The target is a DUF1540 domain-containing protein from Clostridium.

Target sequence: MALGLMNVEKQNVQVSLANNNMTGLMCSVTSCAFNKENKCCNNSICVGGKLASQSSNTYCSSFQEAKFLVSLNENGKNSVYIECEAENCIHNKDGECSAENIIISSENINEYNDTMCGSFEVSIIK

Starting nanobody sequence: QVQLVETGGGLVQPGGSLRLSCTASGFIFNAFFMNWVRQAPGKGLEWLSRISPYGSKIKYADSVKGRFTISRDNAKNTLYLQMNSLQPDDTAVYFCARSGPMGEDNVEEFDSWGQGTQVTVSS

Predicted complex (target, then binder):
């Protein structure tokens, strides 16, 4: 009884923080353990490629091969929180993705470095 | 089973430093925001700091900004809080807690908590 009440109280602590940007995600990397019907089951992912100058220089750091995980009970998400290291992308706002929607794809799906952000876009204004 | 275990608390003199650790298991650590929250004797819970899953976004409560540093090591499933310039008002039980990235209406829910570690600052 007392332990259950303590857990409820801790869960109800309100944090005065701004909403994080959420981005629509279509992911064609079906070899990823988190891919369900071209959506991601994770609440958040990270796009790597700090020095990227084109899409193929980026990758999804959250990729995991399906062979090493049991099946997930989570549904694919319509939108996810995206951290992005690709500083040259116009959608990267202070380490977060500000795009309304992005696409994660790959031609070779053996490891996480085979993924890329297909929505990566450099600024033409320097 | 989700588990969070805090360590590193203890007795320290005013002006001193401590480093707290929180070891996580039973969930994918780098899919969650992680938080530090404290409870001083006879007071309510006070949120202290939050770090995004990959560390690109960090926030602090005004009461600890500049003195406390949150960090995480995703390879070790461990969250850290470096506490410097500790004062008697920092005496509390310190908890780590996980949260998701979405909060409608700017409300954050902490869905898993550790047992806490006691920090006592006295001369």
């Amino acid at each position: 009884m007392a332990l259950g009440l303590m857990n409820v109280e801790k869960q109800n602590v309100q944090v005065s923080l701004a909403n994080n940007n959420m981005t629509g995600l279509m992911c064609s990397v079906t070899s990823c353990a988190f891919n369900k019907e071209n959506k991601c089951c994770n609440n958040s992912i990270c796009v790597g490629g700090k020095l990227a100058s084109q899409s193929s220089n980026t990758y999804c750091s959250s990729f995991q091969e399906a062979k090493f995980l049991v099946s997930l009970n989570e549904n694919g998400k319509n939108s996810v929180y995206i951290e992005c290291e690709a500083e040259n992308c116009i959608h990267n706002k202070d380490g977060e993705c500000s795009a309304e929607n992005i696409i994660i794809s790959s031609e070779n799906i053996n490891e996480y470095n085979d993924t890329m952000c297909g929505s990566f876009e450099v600024s033409i204004i320097k | 089973q989700v588990q969070l275990v805090e360590t590193g608390g203890g007795l320290v003199q005013p002006g001193g430093s401590l480093r707290l650790s929180c070891t996580a298991s039973g969930f994918i650590f780098n899919a969650f925001f992680m938080n530090w929250v404290r409870q001083a004797p006879g007071k309510g819970l006070e949120w202290l700091s939050r770090i995004s899953p990959y560390g690109s976004k960090i926030k602090y409560a005004d009461s600890v900004k500049g003195r406390f540093t949150i960090s995480r090591d995703n390879a070790k499933n461990t969250l850290y809080l470096q506490m410097n310039s500790l004062q008697p008002d920092d005496t509390a039980v310190y908890f780590c807690a996980r949260s998701g990235p979405m909060g409608e209406d700017n409300v954050e829910e902490f869905d898993s908590w550790g047992q806490g570690t006691q920090v006592t600052v006295s001369s």

All structures and binding effects described here are computed, not measured.

## Round 1: Met102 to Ile

Binder Met102, in CDR3, rests against target Met22. In comparison to the parent sequence, the binder carrying Met102 to Ile shows essentially no change in predicted affinity. Ile102 touches target Asn20 instead, apparently trading one contact for a comparable one. The swap is not kept.

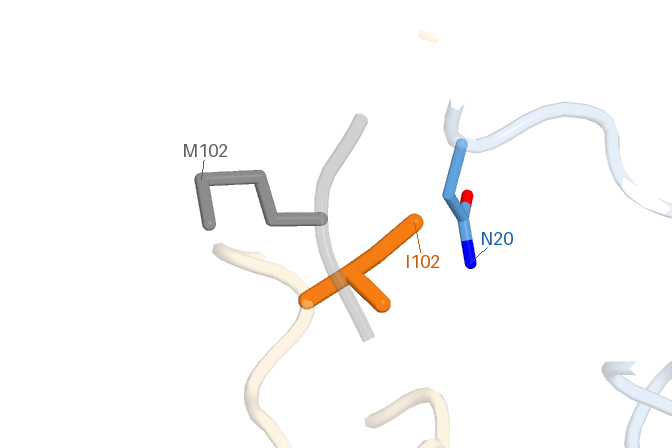
Met102 to Ile near target Asn20, with the old binder overlaid on the new pose (old side chain gray, new orange, target blue). Only one of the repeated predictions is pictured each time, with dashes for its possible hydrogen bonds; the text counts only contacts that most of the models share.

## Round 2: Arg50 to Lys and Ser52 to Asp

In CDR2, Arg50 contacts target Leu17, and Ser52 hydrogen-bonds to target Glu83. Applied to the parent sequence, the pair strongly disfavors predicted binding and is dropped. No reliable binding mode emerges. Repulsion between Asp52 and target Glu83 is plausible, but this round does not separate the swaps.

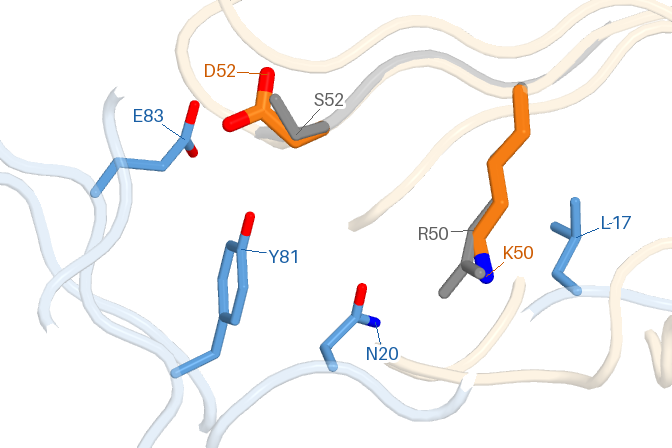
Arg50 to Lys and Ser52 to Asp, overlaid on the earlier pose, with target Leu17, Asn20, Tyr81 and Glu83.

## Round 3: Ala31 to Asn

Ala31, in CDR1, hydrogen-bonds through its backbone to target Ser44. As far as modelled binding goes, Ala31 to Asn is beneficial, and it enters the parent sequence. Asn31 lies against target Asn42 and Asn43, hydrogen-bonding to the former and to the backbone of the latter, while binder Asn30 takes over the Ser44 bond. An amide, able to donate and accept hydrogen bonds, probably suits this polar loop better than a methyl group.

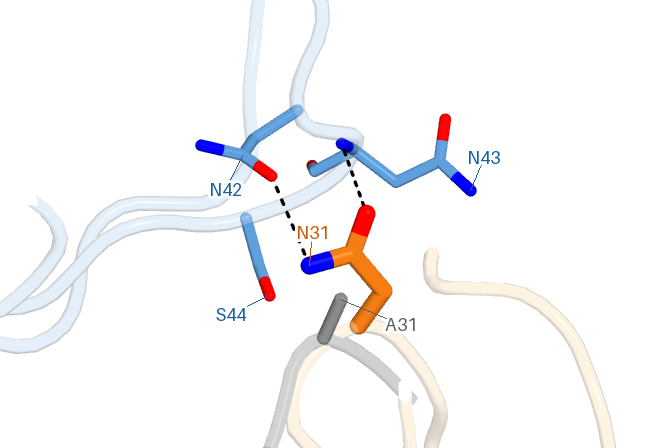
Ala31 to Asn with target Asn42, Asn43 and Ser44.

## Round 4: Asn31 to Arg and Ser56 to Gly

Binder Asn31 bonds to target Asn42 and Asn43, and CDR2 Ser56 to target Glu83 and the Gly95 backbone. In this model, the swaps appear to leave the binder far worse at binding, and both are discarded. The variant cannot be placed with confidence. Replacing a compact amide with a long cation, removing a hydroxyl, or both could be responsible.

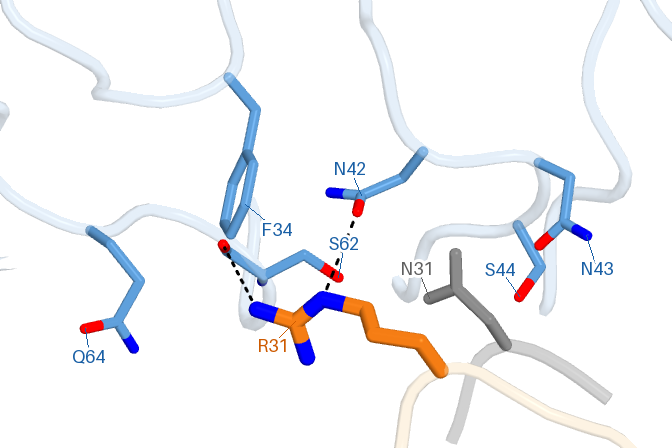
Asn31 to Arg with target residues including Asn42, Asn43 and Ser44.

## Round 5: Tyr54 to Gln

CDR2 Tyr54 lies against target Ile45, Cys46 and Glu83, hydrogen-bonding to Ser62 and, through its backbone, to Glu83. Compared with the parent sequence, the binder carrying Tyr54 to Gln shows a large loss of predicted affinity, so Tyr stays. No dependable complex is obtained. Gln can hydrogen-bond but presumably cannot replace the ring's broad surface against the target strand.

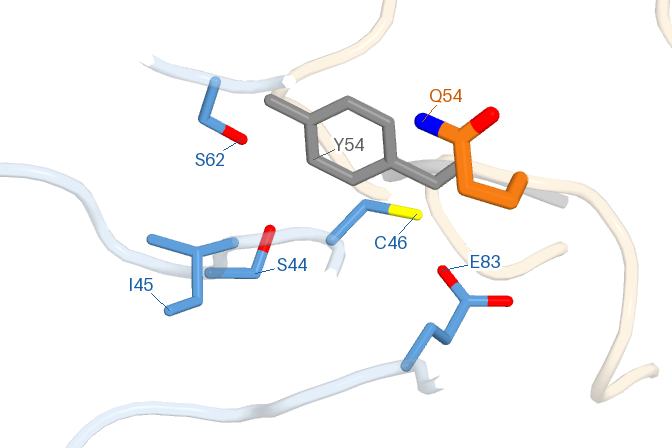
Tyr54 to Gln with target Ser44, Ile45, Cys46, Ser62 and Glu83.

## Round 6: Ser52 to Asp

Binder Ser52 touches target Tyr81 and hydrogen-bonds to Glu83. Applied alone to the parent sequence, Ser52 to Asp strongly disfavors computed binding and is rejected. The binder's placement becomes uncertain. A larger, negatively charged group likely fits poorly beside the target's carboxylate, where the serine hydroxyl can act as a donor.

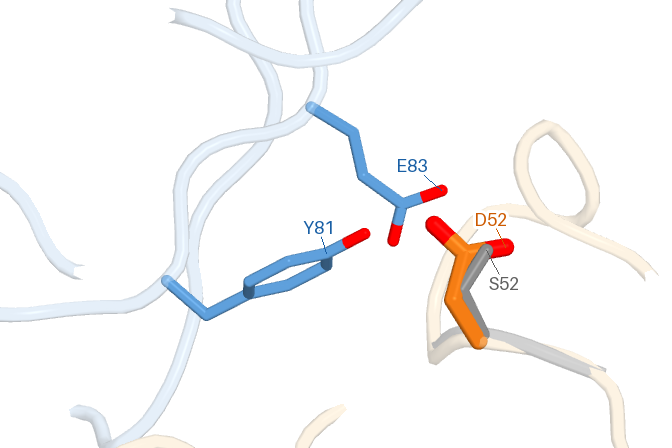
Ser52 to Asp, overlaid on the earlier pose, with target Tyr81 and Glu83.

## Round 7: Arg50 to Tyr

Binder Arg50 contacts target Leu17 and hydrogen-bonds to Asn20. As far as predicted binding goes, Arg50 to Tyr is roughly neutral, and the parent sequence stands. The binder shifts, Tyr50 finds no consistent partner, and CDR3 loses contacts with target Gln14, Leu17 and Asn19. These interactions seem dispensable, at least in the shifted arrangement.

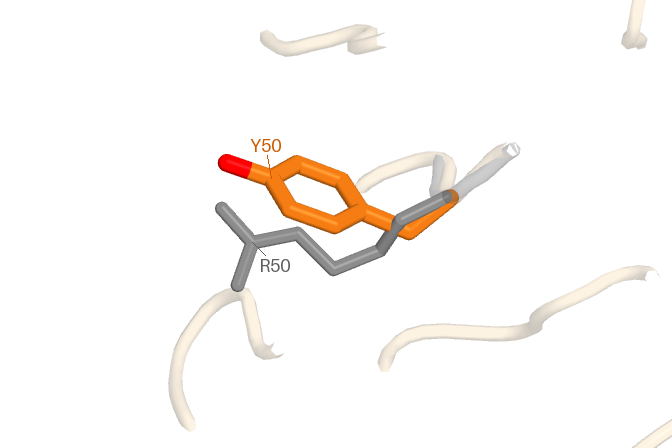
Arg50 to Tyr, with the old binder overlaid on the new pose and no target residue near enough to draw.

## Round 8: Ser52 to Tyr

Binder Ser52 sits against target Tyr81 and bonds to Glu83. In this model, Ser52 to Tyr appears to leave the binder much worse at binding, so Ser is retained. No convincing docked structure results. Tyr keeps a hydroxyl but carries it on a bulky ring, which suggests that size matters here.

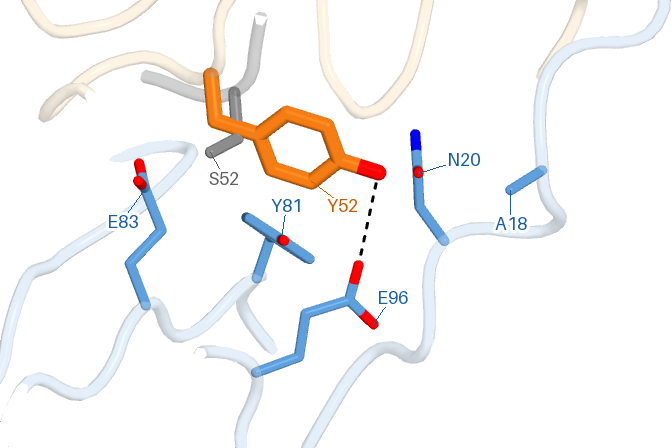
Ser52 to Tyr with target Ala18, Asn20, Tyr81, Glu83 and Glu96.

## Round 9: Asn31 to His and Pro53 to Phe

Binder Asn31 engages target Asn42 and Asn43, while CDR2 Pro53 nestles against target Ser44 and Tyr81. Relative to the parent sequence, the binder carrying both swaps shows a steep loss of predicted affinity and is set aside. Its binding mode is unresolved. Either larger ring might crowd the interface, and their effects cannot be separated.

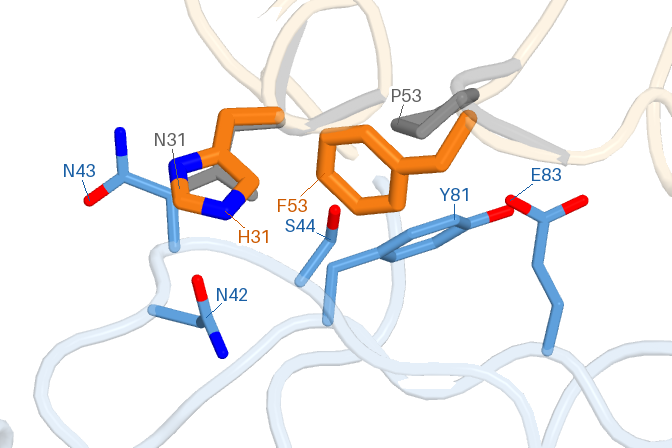
Asn31 to His and Pro53 to Phe, overlaid on the earlier pose, with target Asn42, Asn43, Ser44, Tyr81 and Glu83.

## Round 10: Arg50 to Lys and Pro101 to Thr

Binder Arg50 contacts target Leu17 and Asn20. CDR3 Pro101 touches target Met22, Asn43 and Tyr81, and its backbone bonds to Asn20. Applied to the parent sequence, the pair is predicted to be about binding-neutral and is not adopted. Lys50 only grazes target Ala18 and Asn20, while Thr101 keeps the backbone bond and the Tyr81 contact. Those retained interactions may suffice in this combination.

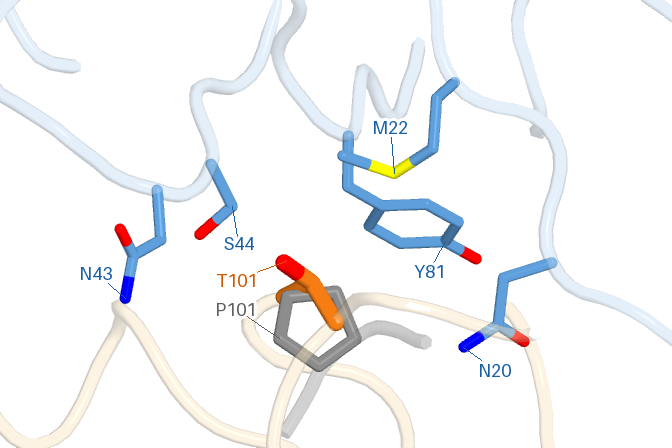
Pro101 to Thr with target Asn20, Met22, Asn43, Ser44 and Tyr81.

## Round 11: Met102 to Tyr

Binder Met102 still rests on target Met22. As far as computed binding goes, Met102 to Tyr is beneficial, and it is carried forward. Tyr102 keeps that contact, reaches target Asn43 and hydrogen-bonds to the Ser79 backbone. A ring tipped with a hydroxyl offers a reach and polarity that Ile lacks, which likely outweighs the contacts lost by binder Asn106 and Val107.

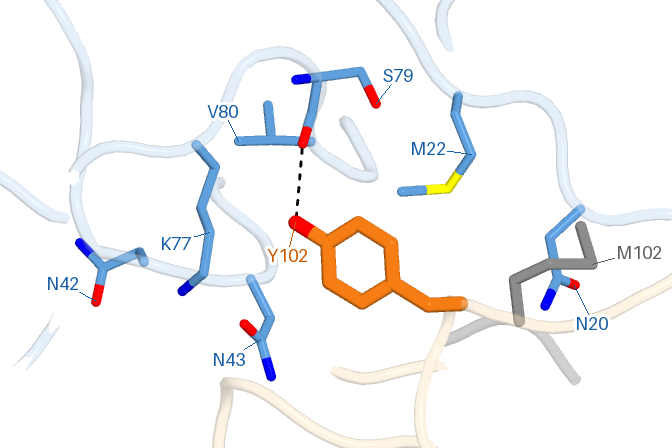
Met102 to Tyr with target residues including Met22, Asn43 and Ser79.

## Round 12: Phe32 to Pro and Phe110 to Tyr

CDR1 Phe32 only brushes target Asn43 and Ser44, and CDR3 Phe110 contacts target Val13. In this model, the swaps appear to leave the binder far worse at binding, and neither is kept. The binder shifts, neither new residue holds a stable contact, and binder Pro101 loses its bond to target Asn20 and its contact with Met22. Proline may distort CDR1, or the added hydroxyl may suit the nonpolar valine poorly.

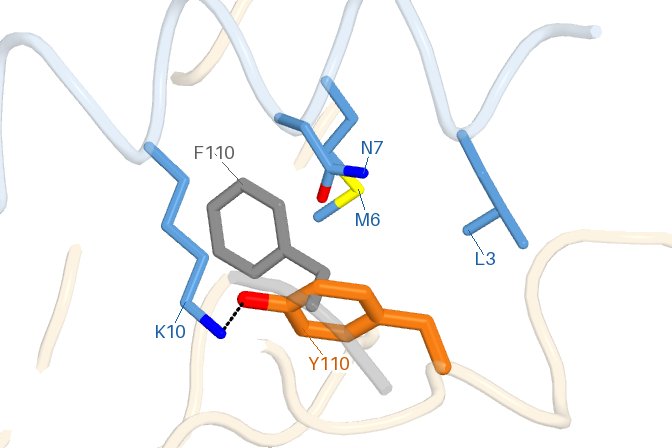
Phe110 to Tyr, with the old binder overlaid on the new pose, near target Leu3, Met6, Asn7 and Lys10.

## Round 13: Gly55 to His and Gly100 to Asp

CDR2 Gly55 bonds through its backbone to target Glu83, and CDR3 Gly100 makes marginal contact with target Asn20. In comparison to the parent sequence, the binder carrying both swaps shows a gain in predicted affinity and becomes the new parent. His55 keeps the backbone bond, and Asp100 merely skims target Asn43. The contacts do not explain the gain, and neither swap can be credited alone.

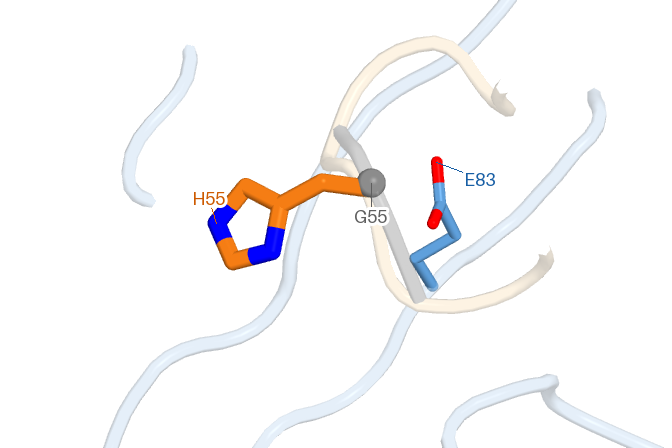
Gly55 to His with target Glu83.

## Round 14: Asn31 to Phe and Pro101 to Phe

Binder Asn31 bonds to target Asn42 and Asn43, and binder Pro101 contacts target Asn20, Met22, Asn43 and Tyr81. Applied to the parent sequence, the pair heavily disfavors modelled binding and is dropped. No trustworthy arrangement is found. Lost amide hydrogen bonds, crowding by the rings near target Asn43, or both may contribute.

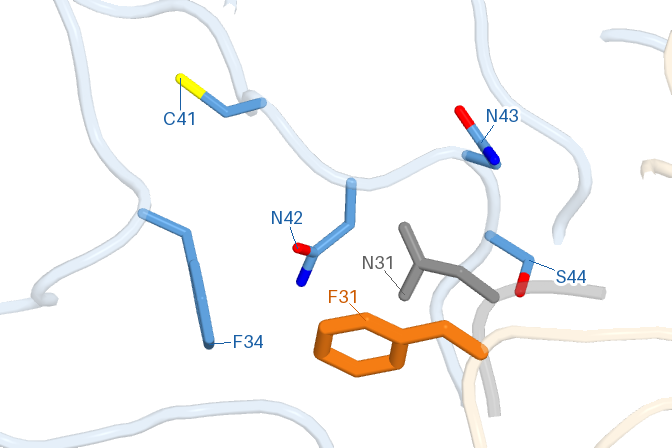
Asn31 to Phe with target Phe34, Cys41, Asn42, Asn43 and Ser44.

## Round 15: Pro101 to Ile

Binder Pro101 lies against target Met22, Asn43 and Tyr81, with a backbone bond to Asn20. As far as predicted binding goes, Pro101 to Ile is detrimental, so Pro stays. Ile101 preserves these contacts, although binder Arg50 loses its bond to target Asn20. That bond seems dispensable in earlier rounds, so greater bulk or a less constrained loop may be the better explanation.

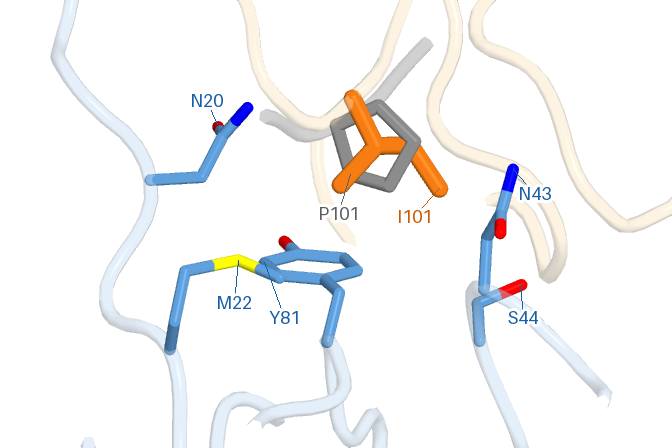
Pro101 to Ile with target Asn20, Met22, Asn43, Ser44 and Tyr81.

## Round 16: Pro53 to Asn

Binder Pro53 contacts target Ser44 and Tyr81. In this model, Pro53 to Asn appears to leave the binder much worse at binding, and it is rejected. The variant has no well-defined position on the target. Proline's compact, rigid ring probably both fits this surface and shapes CDR2 for bonding to target Glu83.

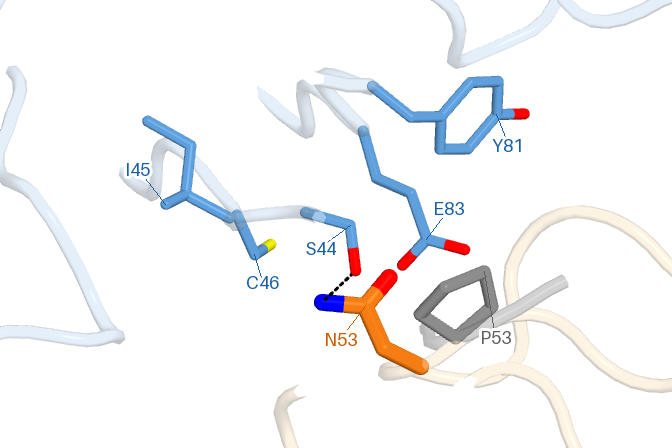
Pro53 to Asn with target Ser44, Ile45, Cys46, Tyr81 and Glu83.

## Round 17: Glu108 to Met

CDR3 Glu108 rests against target Val15. Compared with the parent sequence, the binder carrying Glu108 to Met shows no appreciable change in predicted affinity and is not taken forward. Met108 keeps that contact and adds a backbone-to-backbone hydrogen bond with target Val13. The negative charge seems unnecessary here.

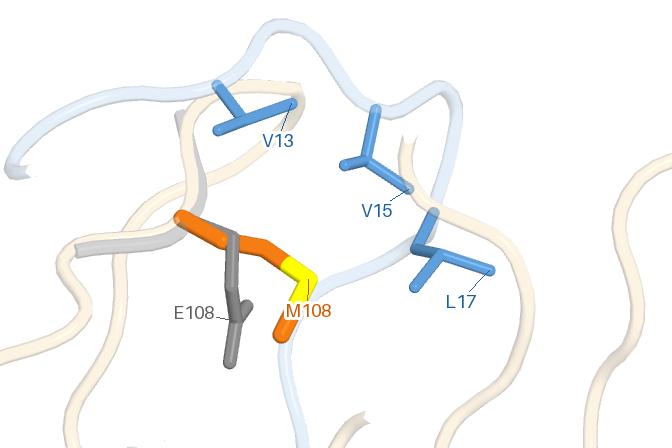
Glu108 to Met with target Val13, Val15 and Leu17.

## Final design and target preferences

The best design comes from round 13 and carries Ala31 to Asn, Gly55 to His, Gly100 to Asp and Met102 to Tyr. It is predicted to bind far better than the start, with a confidently modelled interface.

Final sequence: QVQLVETGGGLVQPGGSLRLSCTASGFIFNNFFMNWVRQAPGKGLEWLSRISPYHSKIKYADSVKGRFTISRDNAKNTLYLQMNSLQPDDTAVYFCARSDPYGEDNVEEFDSWGQGTQVTVSS

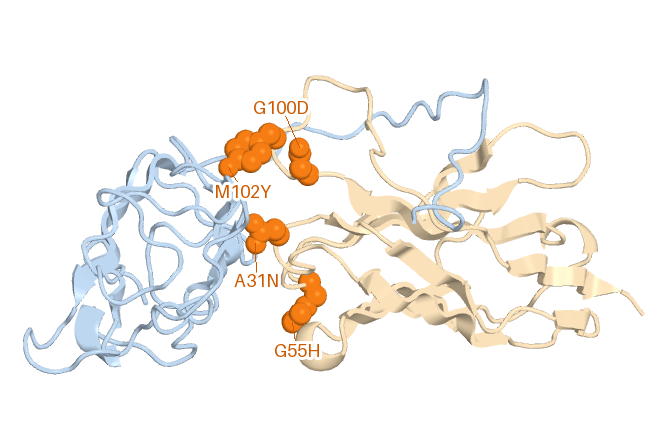
The final complex, with the target pale blue, the binder pale orange and side chains that differ from the start as orange spheres.

The predictions favor a CDR2 fitted closely to target Tyr81, Glu83 and the Ser44 to Cys46 strand: a small hydroxyl at binder position 52, proline at 53 and tyrosine at 54. Binder Ser56 joins this network but is not tested alone. They also favor side chains that combine packing with hydrogen bonds to target loops, namely Asn at 31 and Tyr at 102. Binder His55 and Asp100 are supported only as a pair.

A compact residue appears to suit binder position 101, while 50 and 108 tolerate the replacements tried. Binder Leu45, Trp47, Phe110 and Trp113 together cover nonpolar target residues including Val13, Val15 and Leu17, although their individual contributions are untested. The models argue against acidic or bulky residues at 52, replacing Pro53, removing the ring at 54 and adding bulk at 101. Large residues at 31, and Pro32 with Tyr110, also warrant caution, though that evidence comes only from paired swaps.